Biochemist: The target is thiol reductase thioredoxin from Salinibacterium hongtaonis: MPSVPLTASSFADVIEQNDIVALDFWNNSCAPCRVFAPIFEAASDREPNVFFGTINTEAEQELAGAFGIRSVPTVAIYREGIMVYSRPGVPSRTELRRLIATIRDLDMQSIREKLAAR

The starting nanobody, numbered sequentially along its chain, is: EVQLVESGGGLVQPGGSLRLSCAASGFTFVLDEDSWVRQAPGKGLEWVSYIIVVLGIINYADSVKGRFTISRDNSKNTLYLQMNSLRAEDTASYYCARKLLTRNSPAVWGQGTLVTVSS

Backbone model:
Amino acid sequence: MPSVPLTASSFADVIEQNDIVALDFWNNSCAPCRVFAPIFEAASDREPNVFFGTINTEAEQELAGAFGIRSVPTVAIYREGIMVYSRPGVPSRTELRRLIATIRDLDMQSIREKLAAR
Amino acid sequence: EVQLVESGGGLVQPGGSLRLSCAASGFTFVLDEDSWVRQAPGKGLEWVSYIIVVLGIINYADSVKGRFTISRDNSKNTLYLQMNSLRAEDTASYYCARKLLTRNSPAVWGQGTLVTVSS
């Protein structure tokens, strides 16, 4: 499925309704973002049952601020409503595929238990 | 695939300070638990501290609380242990370990760095 632009108003529902949500934080003045965009879109066509969303940090400044985004592009991933990855940079196609495979294999019960015990 | 290398050990007087580093190489995720574990001469392994950065979790063994601080610099893929108010009992080989938060993931260990606290 193609990636979906997200806004502050749509974000919470997307996180709640999808098991895995991959996010690309980007803006128009960011040349590395243009390098990453086709990598992200190729993943959105390849990875089943992952919601791919894009967030324009200039249009969605409050949302980007809530994530503490300091540089673009930044990739963030939620699984089961928990942010389990957030990192700036341009991962390769192979690195992004391996990351998503790792996210699918997370021990979410153990993660929830550690968060509850905190 | 991930390799961990500790550094920063050495000889220090009681009450002194050292900072240990654990540099990771190879493909890395931030989806892991990073640990410091030590082994005093002739003793078994003693867990010291762990950090899970993505979840905001840090824990310490009672023996080091208030004296040691664990941190991680994700941009350098490096784990740190700041050791203050060192005691003779802290003398040990210090190892870093990393375990992914996936099911059945074995830990990867460094080779260790020796800390000797002696006057």

Structural biologist: All structures here are predicted, and every outcome is computed from their interfaces rather than measured.

Biochemist: What does D32H, in the nanobody's CDR1, do in the first round?

Structural biologist: It ranks higher than the start and becomes the reference, the design that carries forward. Neither Asp32 nor His32 holds a lasting contact with the target. The binder's Ile52 and Val54 even lose contacts with target Lys114 and Val84, respectively, so the contacts don't explain the gain.

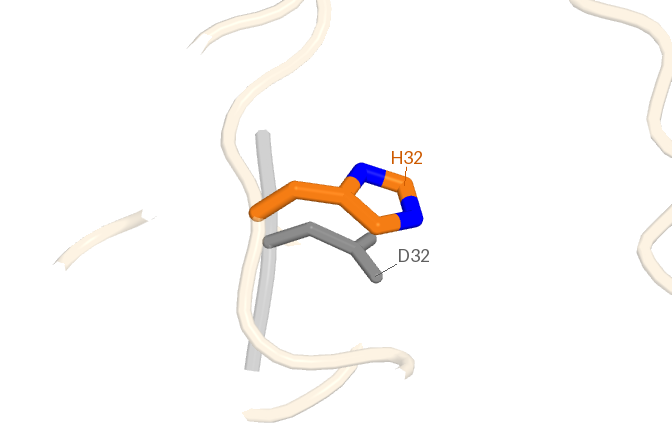
D32H, with no target residue near enough to draw; close-ups show old side chains in gray, new ones in orange and target residues in blue. The close-ups each come from a single predicted structure, whose polar contacts are dashed; the text counts only contacts that most of the models share.

Biochemist: How does L31T/I57W compare?

Structural biologist: It comes out far behind in the prediction, with no reliable placement on the target. In the reference, Leu31 rests against target Thr102 and Ile103, and Ile57 in CDR2 against target Lys114 and Leu115. Threonine offers less nonpolar surface and tryptophan needs more room, so either could be responsible.

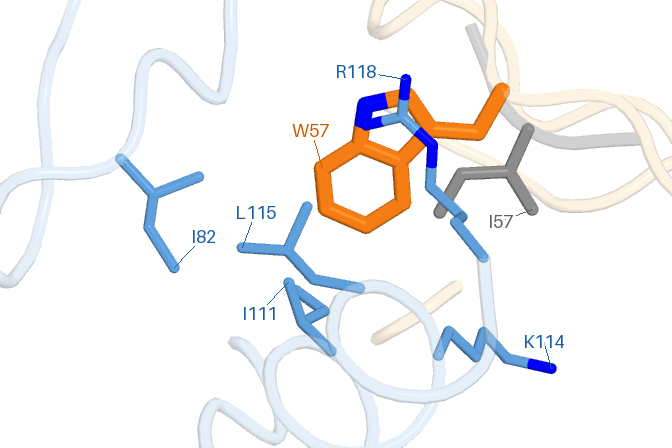
I57W with target Ile111, Lys114, Leu115 and Arg118.

Biochemist: What about L101N/R103D, in CDR3?

Structural biologist: This ranks far lower, and its binding mode is uncertain. The binder's Leu101 normally covers target Ile111, while Arg103 forms a salt bridge with target Asp105. Asparagine is a polar substitute for a hydrophobic contact, and aspartate would bring negative charge near target Asp105 and Asp107. Both plausibly hurt.

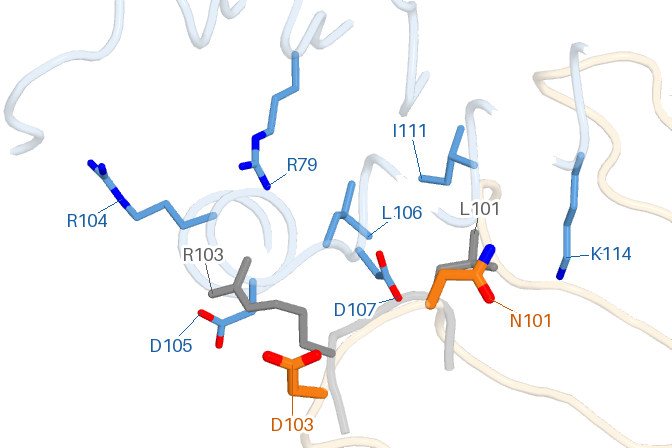
L101N/R103D with target Asp105, Asp107 and Ile111.

Biochemist: And F29W/V30L/V54W/R103Y?

Structural biologist: The modelled interaction gets much weaker. Binder residue 29 shifts from target Arg98 to Tyr85 and Leu99, residue 30 leaves Tyr85 and Arg87, and Trp54 meets Arg87. Tyr103 lies against target Leu106 and Asp107, but lacks arginine's salt bridge and backbone hydrogen bond to Asp105. The blame can't be divided among these replacements.

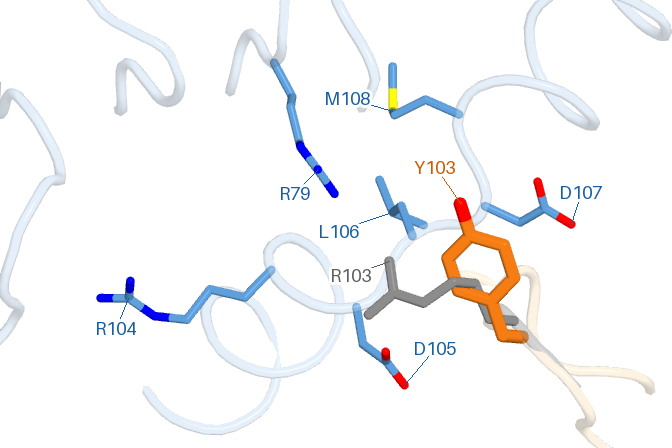
R103Y with target Asp105, Leu106 and Asp107.

Biochemist: What happens with V30G/V54I?

Structural biologist: It ranks far higher and becomes the reference. Where Val54 only grazes the target's strand at Val84 and Tyr85, the longer Ile54 nestles against both. Gly30 gives up valine's contacts with Tyr85 and Arg87, only brushing the latter, while binder Phe29 gains Tyr85 and Ile52 regains Lys114. Isoleucine may fill space better and glycine may let CDR1 settle, but neither is tested alone.

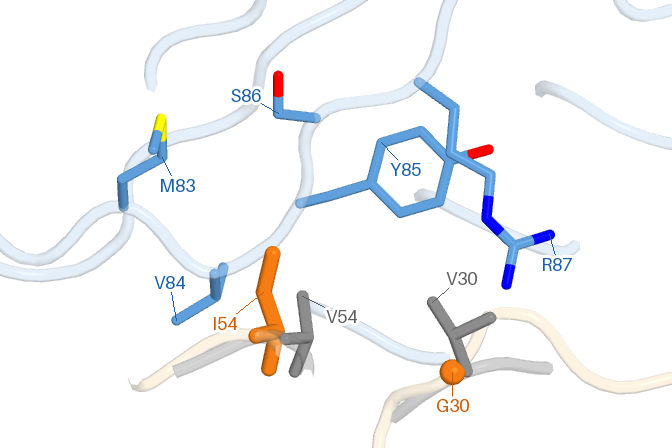
V30G/V54I with target Val84, Tyr85 and Arg87.

Biochemist: How does L101H fare?

Structural biologist: The prediction puts it far behind. His101 keeps leucine's backbone hydrogen bond to target Asp107 and its Ile111 contact, adding a hydrogen bond to Ser110 and contact with Lys114. Yet binder Phe29 loses target Arg98, and Leu31 loses target Thr102 and Ile103. The ring may shift the whole binder, costing more than its new contacts repay.

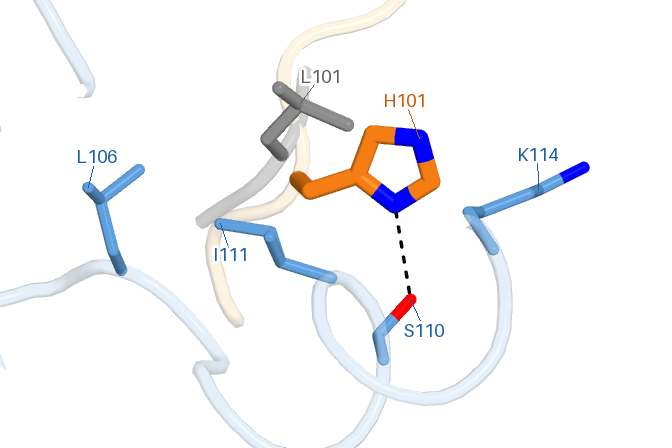
L101H with target Ser110, Ile111 and Lys114.

Biochemist: What comes of F29L/L101F?

Structural biologist: It ranks far lower. Leu29 keeps target Tyr85 and Leu99 and adds Thr102, but loses Arg98 and a backbone hydrogen bond to Arg87. Phe101 spreads onto target Ser110 and Lys114, and Leu31 again loses target Thr102 and Ile103. That echo of histidine suggests rings fit poorly at 101, though Leu29 may contribute.

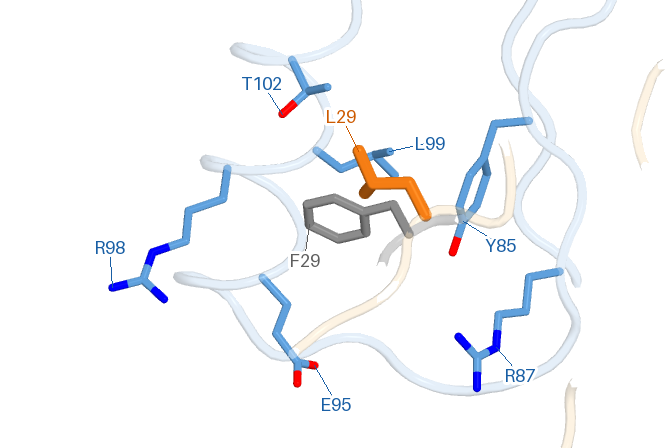
F29L with target Tyr85, Arg87, Arg98 and Leu99.

Biochemist: Where does G30L/I52S/I54T/T102E land?

Structural biologist: Far behind, with no dependable model of the complex. Serine and threonine shrink the hydrophobic side chains that meet target Lys114 and the Val84–Tyr85 strand. Leucine constrains the backbone more than Gly30, and glutamate would put negative charge beside target Asp105. Any of these might matter.

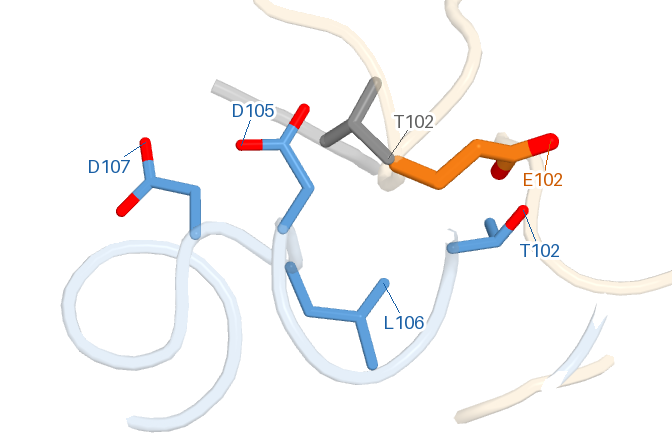
T102E, laid onto the reference's pose, with target Asp105, Leu106 and Asp107.

Biochemist: What does A107P do, in CDR3?

Structural biologist: The ranking is about level, so the reference stays. Neither alanine nor proline engages the target consistently. Elsewhere, the binder's Leu31, Ile52 and Thr102 each shed a contact, without an evident cost.

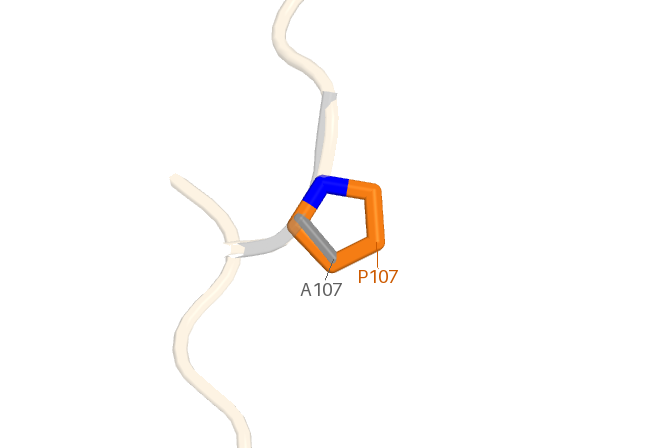
A107P, with no target residue near enough to draw.

Biochemist: And T102W?

Structural biologist: The modelled interaction becomes much weaker, and the binder has no convincing placement. Its Thr102 fits against target Asp105 and Leu106, between two binder residues that hydrogen-bond to the target's backbone. An indole is probably too bulky for such a close approach.

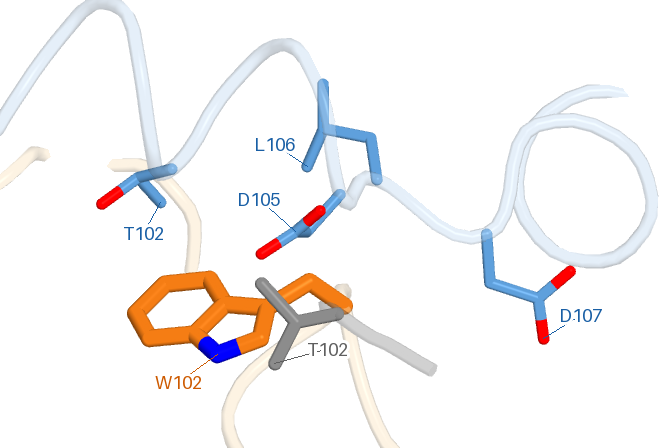
T102W with target Asp105, Leu106 and Asp107.

Biochemist: How about E33Y/I54F?

Structural biologist: That pair ranks lower. Tyr33 still touches target Lys114, but cannot make Glu33's salt bridge with it. Phe54 keeps target Val84 and trades Tyr85 for Ile111, while binder Leu31 loses Ile103. The missing charge pair or the altered fit on the strand could account for the drop.

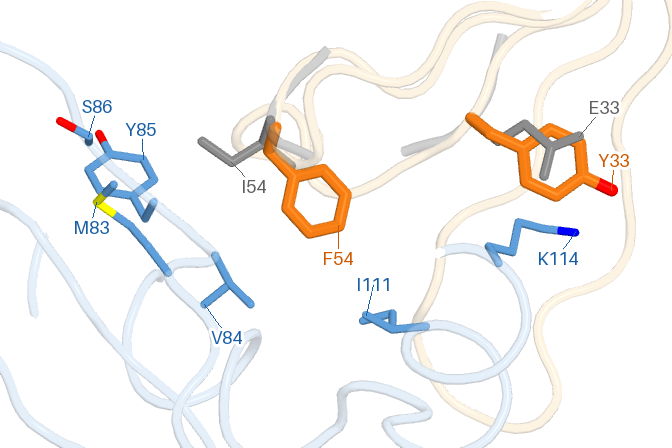
E33Y/I54F with target Val84, Tyr85, Ile111 and Lys114.

Biochemist: What is the result for F29Y/L31V/I54Q/I57W?

Structural biologist: It falls far behind in the prediction, and no trustworthy pose emerges. The original residues all make nonpolar contacts: Phe29 and Leu31 along the target helix bearing Leu99 and Ile103, Ile54 on the strand, and Ile57 by Leu115. Changing their size or polarity together probably spoils the fit, with no single cause identifiable.

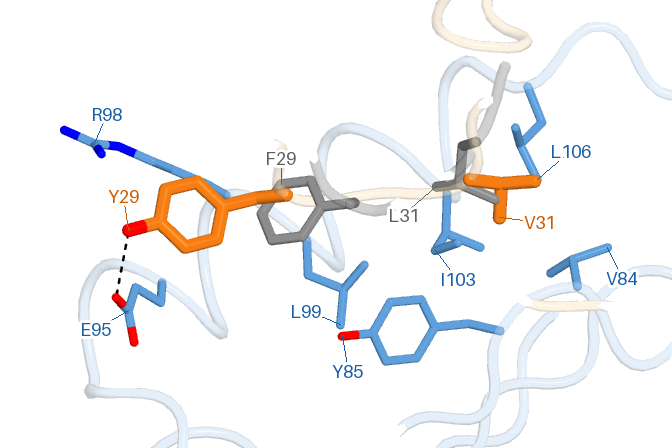
F29Y/L31V with target Tyr85, Arg98, Leu99 and Ile103.

Biochemist: And F29S/Y50F/I54V/R103S?

Structural biologist: The modelled interaction is much weaker. Ser29 lacks phenylalanine's reach to target Arg98 and Leu99, Phe50 loses tyrosine's light touch on Lys114, and Val54 only skims the strand. Ser103 keeps the backbone hydrogen bond to target Asp105 without the salt bridge. The losses presumably add up.

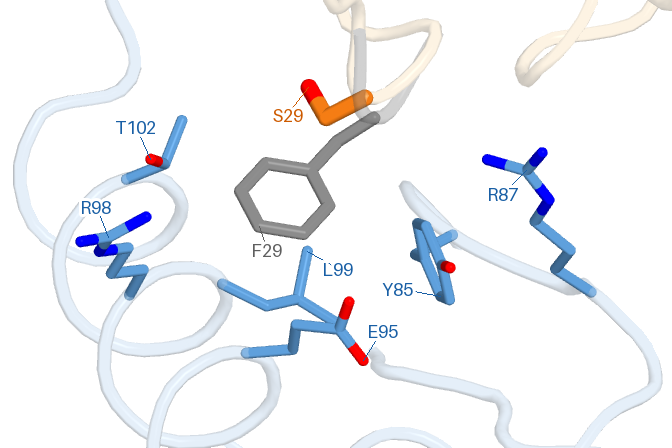
F29S with target Tyr85, Arg87, Arg98 and Leu99.

Biochemist: What does F29W/R103I give?

Structural biologist: A far lower ranking. Trp29 keeps target Leu99 and reaches Thr102, but leaves Tyr85, Arg87 and Arg98. Ile103 preserves the backbone hydrogen bond to target Asp105 and the Asp107 contact, but has no charge to offer. Arginine seems suited to this acidic stretch, although it is never replaced alone.

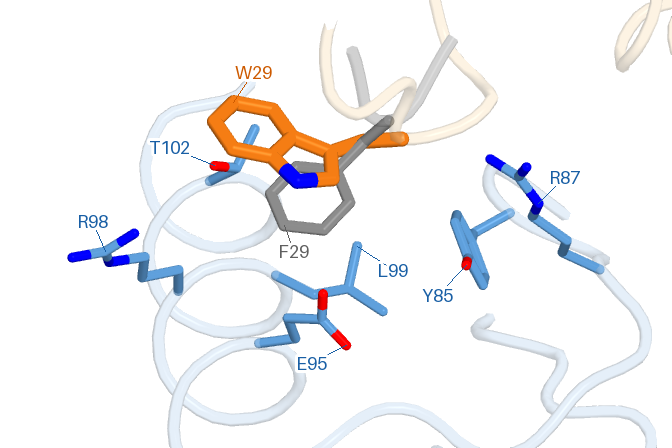
F29W with target Tyr85, Arg98, Leu99 and Thr102.

Biochemist: How does T28S/V53E/I54L/L100P do?

Structural biologist: It comes out ahead in the prediction and becomes the reference. Unlike Val53, Glu53 engages the target, forming a salt bridge with Arg87. Leu54 lies against target Tyr85 and Arg87, leaving Val84. Ser28 loses threonine's backbone hydrogen bond to Arg87, Phe29 leaves Tyr85, and position 100 has no persistent contact before or after. The new charge pair is a plausible contributor, but isn't isolated.

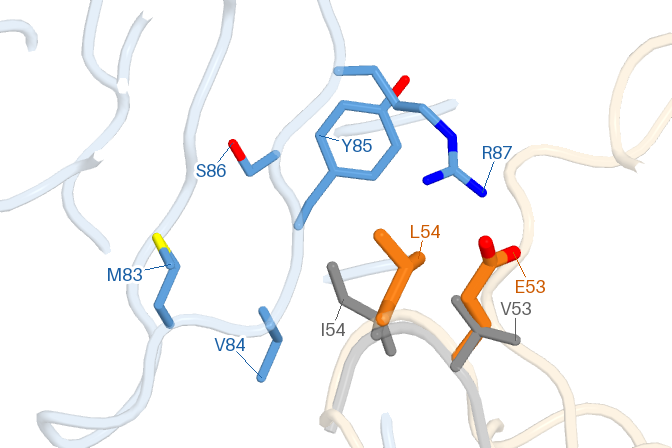
V53E/I54L with target Val84, Tyr85 and Arg87.

Biochemist: What about I52L, in CDR2?

Structural biologist: The ranking is essentially unchanged, and Ile52 stays. Isoleucine leans against target Lys114, whereas leucine only brushes it. This contact appears to tolerate some loosening.

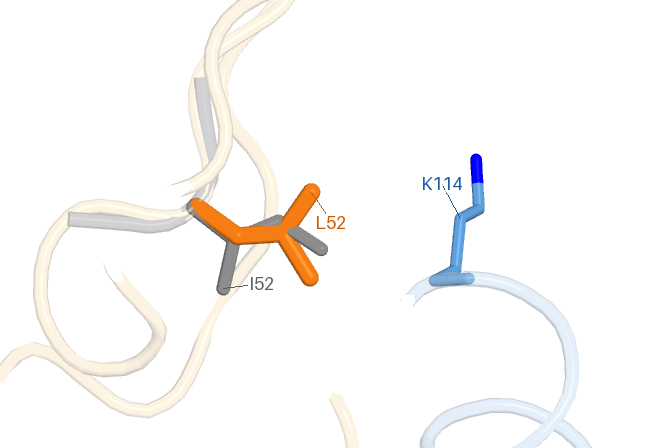
I52L with target Lys114.

Biochemist: And L101G?

Structural biologist: The modelled interaction weakens greatly. Gly101 keeps the backbone hydrogen bond to target Asp107 but has no side chain to cover Ile111. As with histidine, Phe29 slips off target Arg98, and Leu31 off target Thr102 and Ile103. Leucine's size and shape seem to help seat the whole binder.

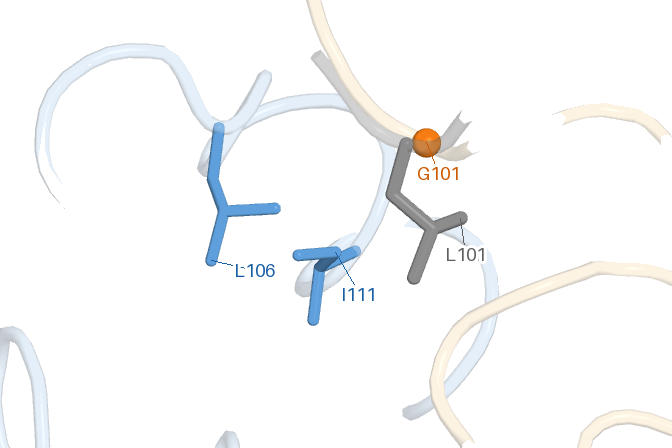
L101G with target Leu106 and Ile111.

Biochemist: Which design is best overall?

Structural biologist: The one carrying T28S/V30G/D32H/V53E/I54L/L100P, with position 54 having passed from valine through isoleucine to leucine. It ranks far higher than the start, and its interface is predicted with confidence: EVQLVESGGGLVQPGGSLRLSCAASGFSFGLHEDSWVRQAPGKGLEWVSYIIELLGIINYADSVKGRFTISRDNSKNTLYLQMNSLRAEDTASYYCARKPLTRNSPAVWGQGTLVTVSS

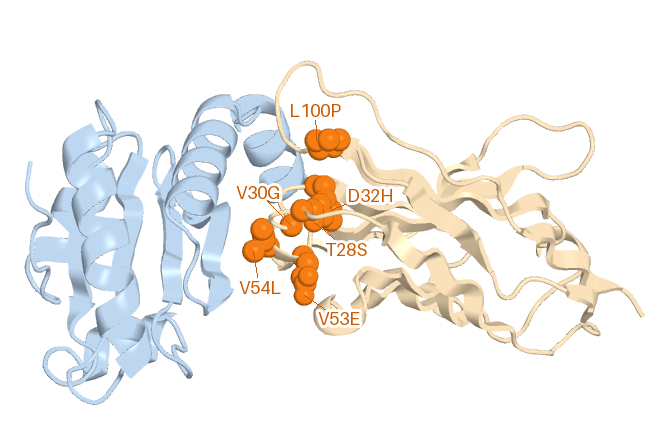
The final complex, with the target pale blue, the binder pale orange and side chains that differ from the start as orange spheres.

Biochemist: So what does this target want from a binder?

Structural biologist: The predictions favor fitted hydrophobic side chains supported by charge pairs. In CDR1, Phe29 covers target Arg98 and Leu99, and Leu31 meets target Tyr85, Thr102, Ile103 and Leu106. CDR2 supplies aliphatic residues: isoleucine or leucine at 54 on the Tyr85 strand, Leu55 against Val84 and Ile111, and Ile57 against Lys114, Leu115 and Arg118.

In CDR3, they favor leucine at 101 over target Ile111 and a compact threonine at 102, with backbone hydrogen bonds to target Asp105 and Asp107. The favored design also pairs binder Glu33 with Lys114, Glu53 with Arg87, and Arg103 with Asp105.

The clearest things to avoid are histidine or glycine at 101 and tryptophan at 102, each costly alone. Replacing Phe29, Leu31, Ile57 or Arg103, or putting aromatic or polar residues at 54, also fares poorly in the predictions, though that evidence comes only from combined replacements.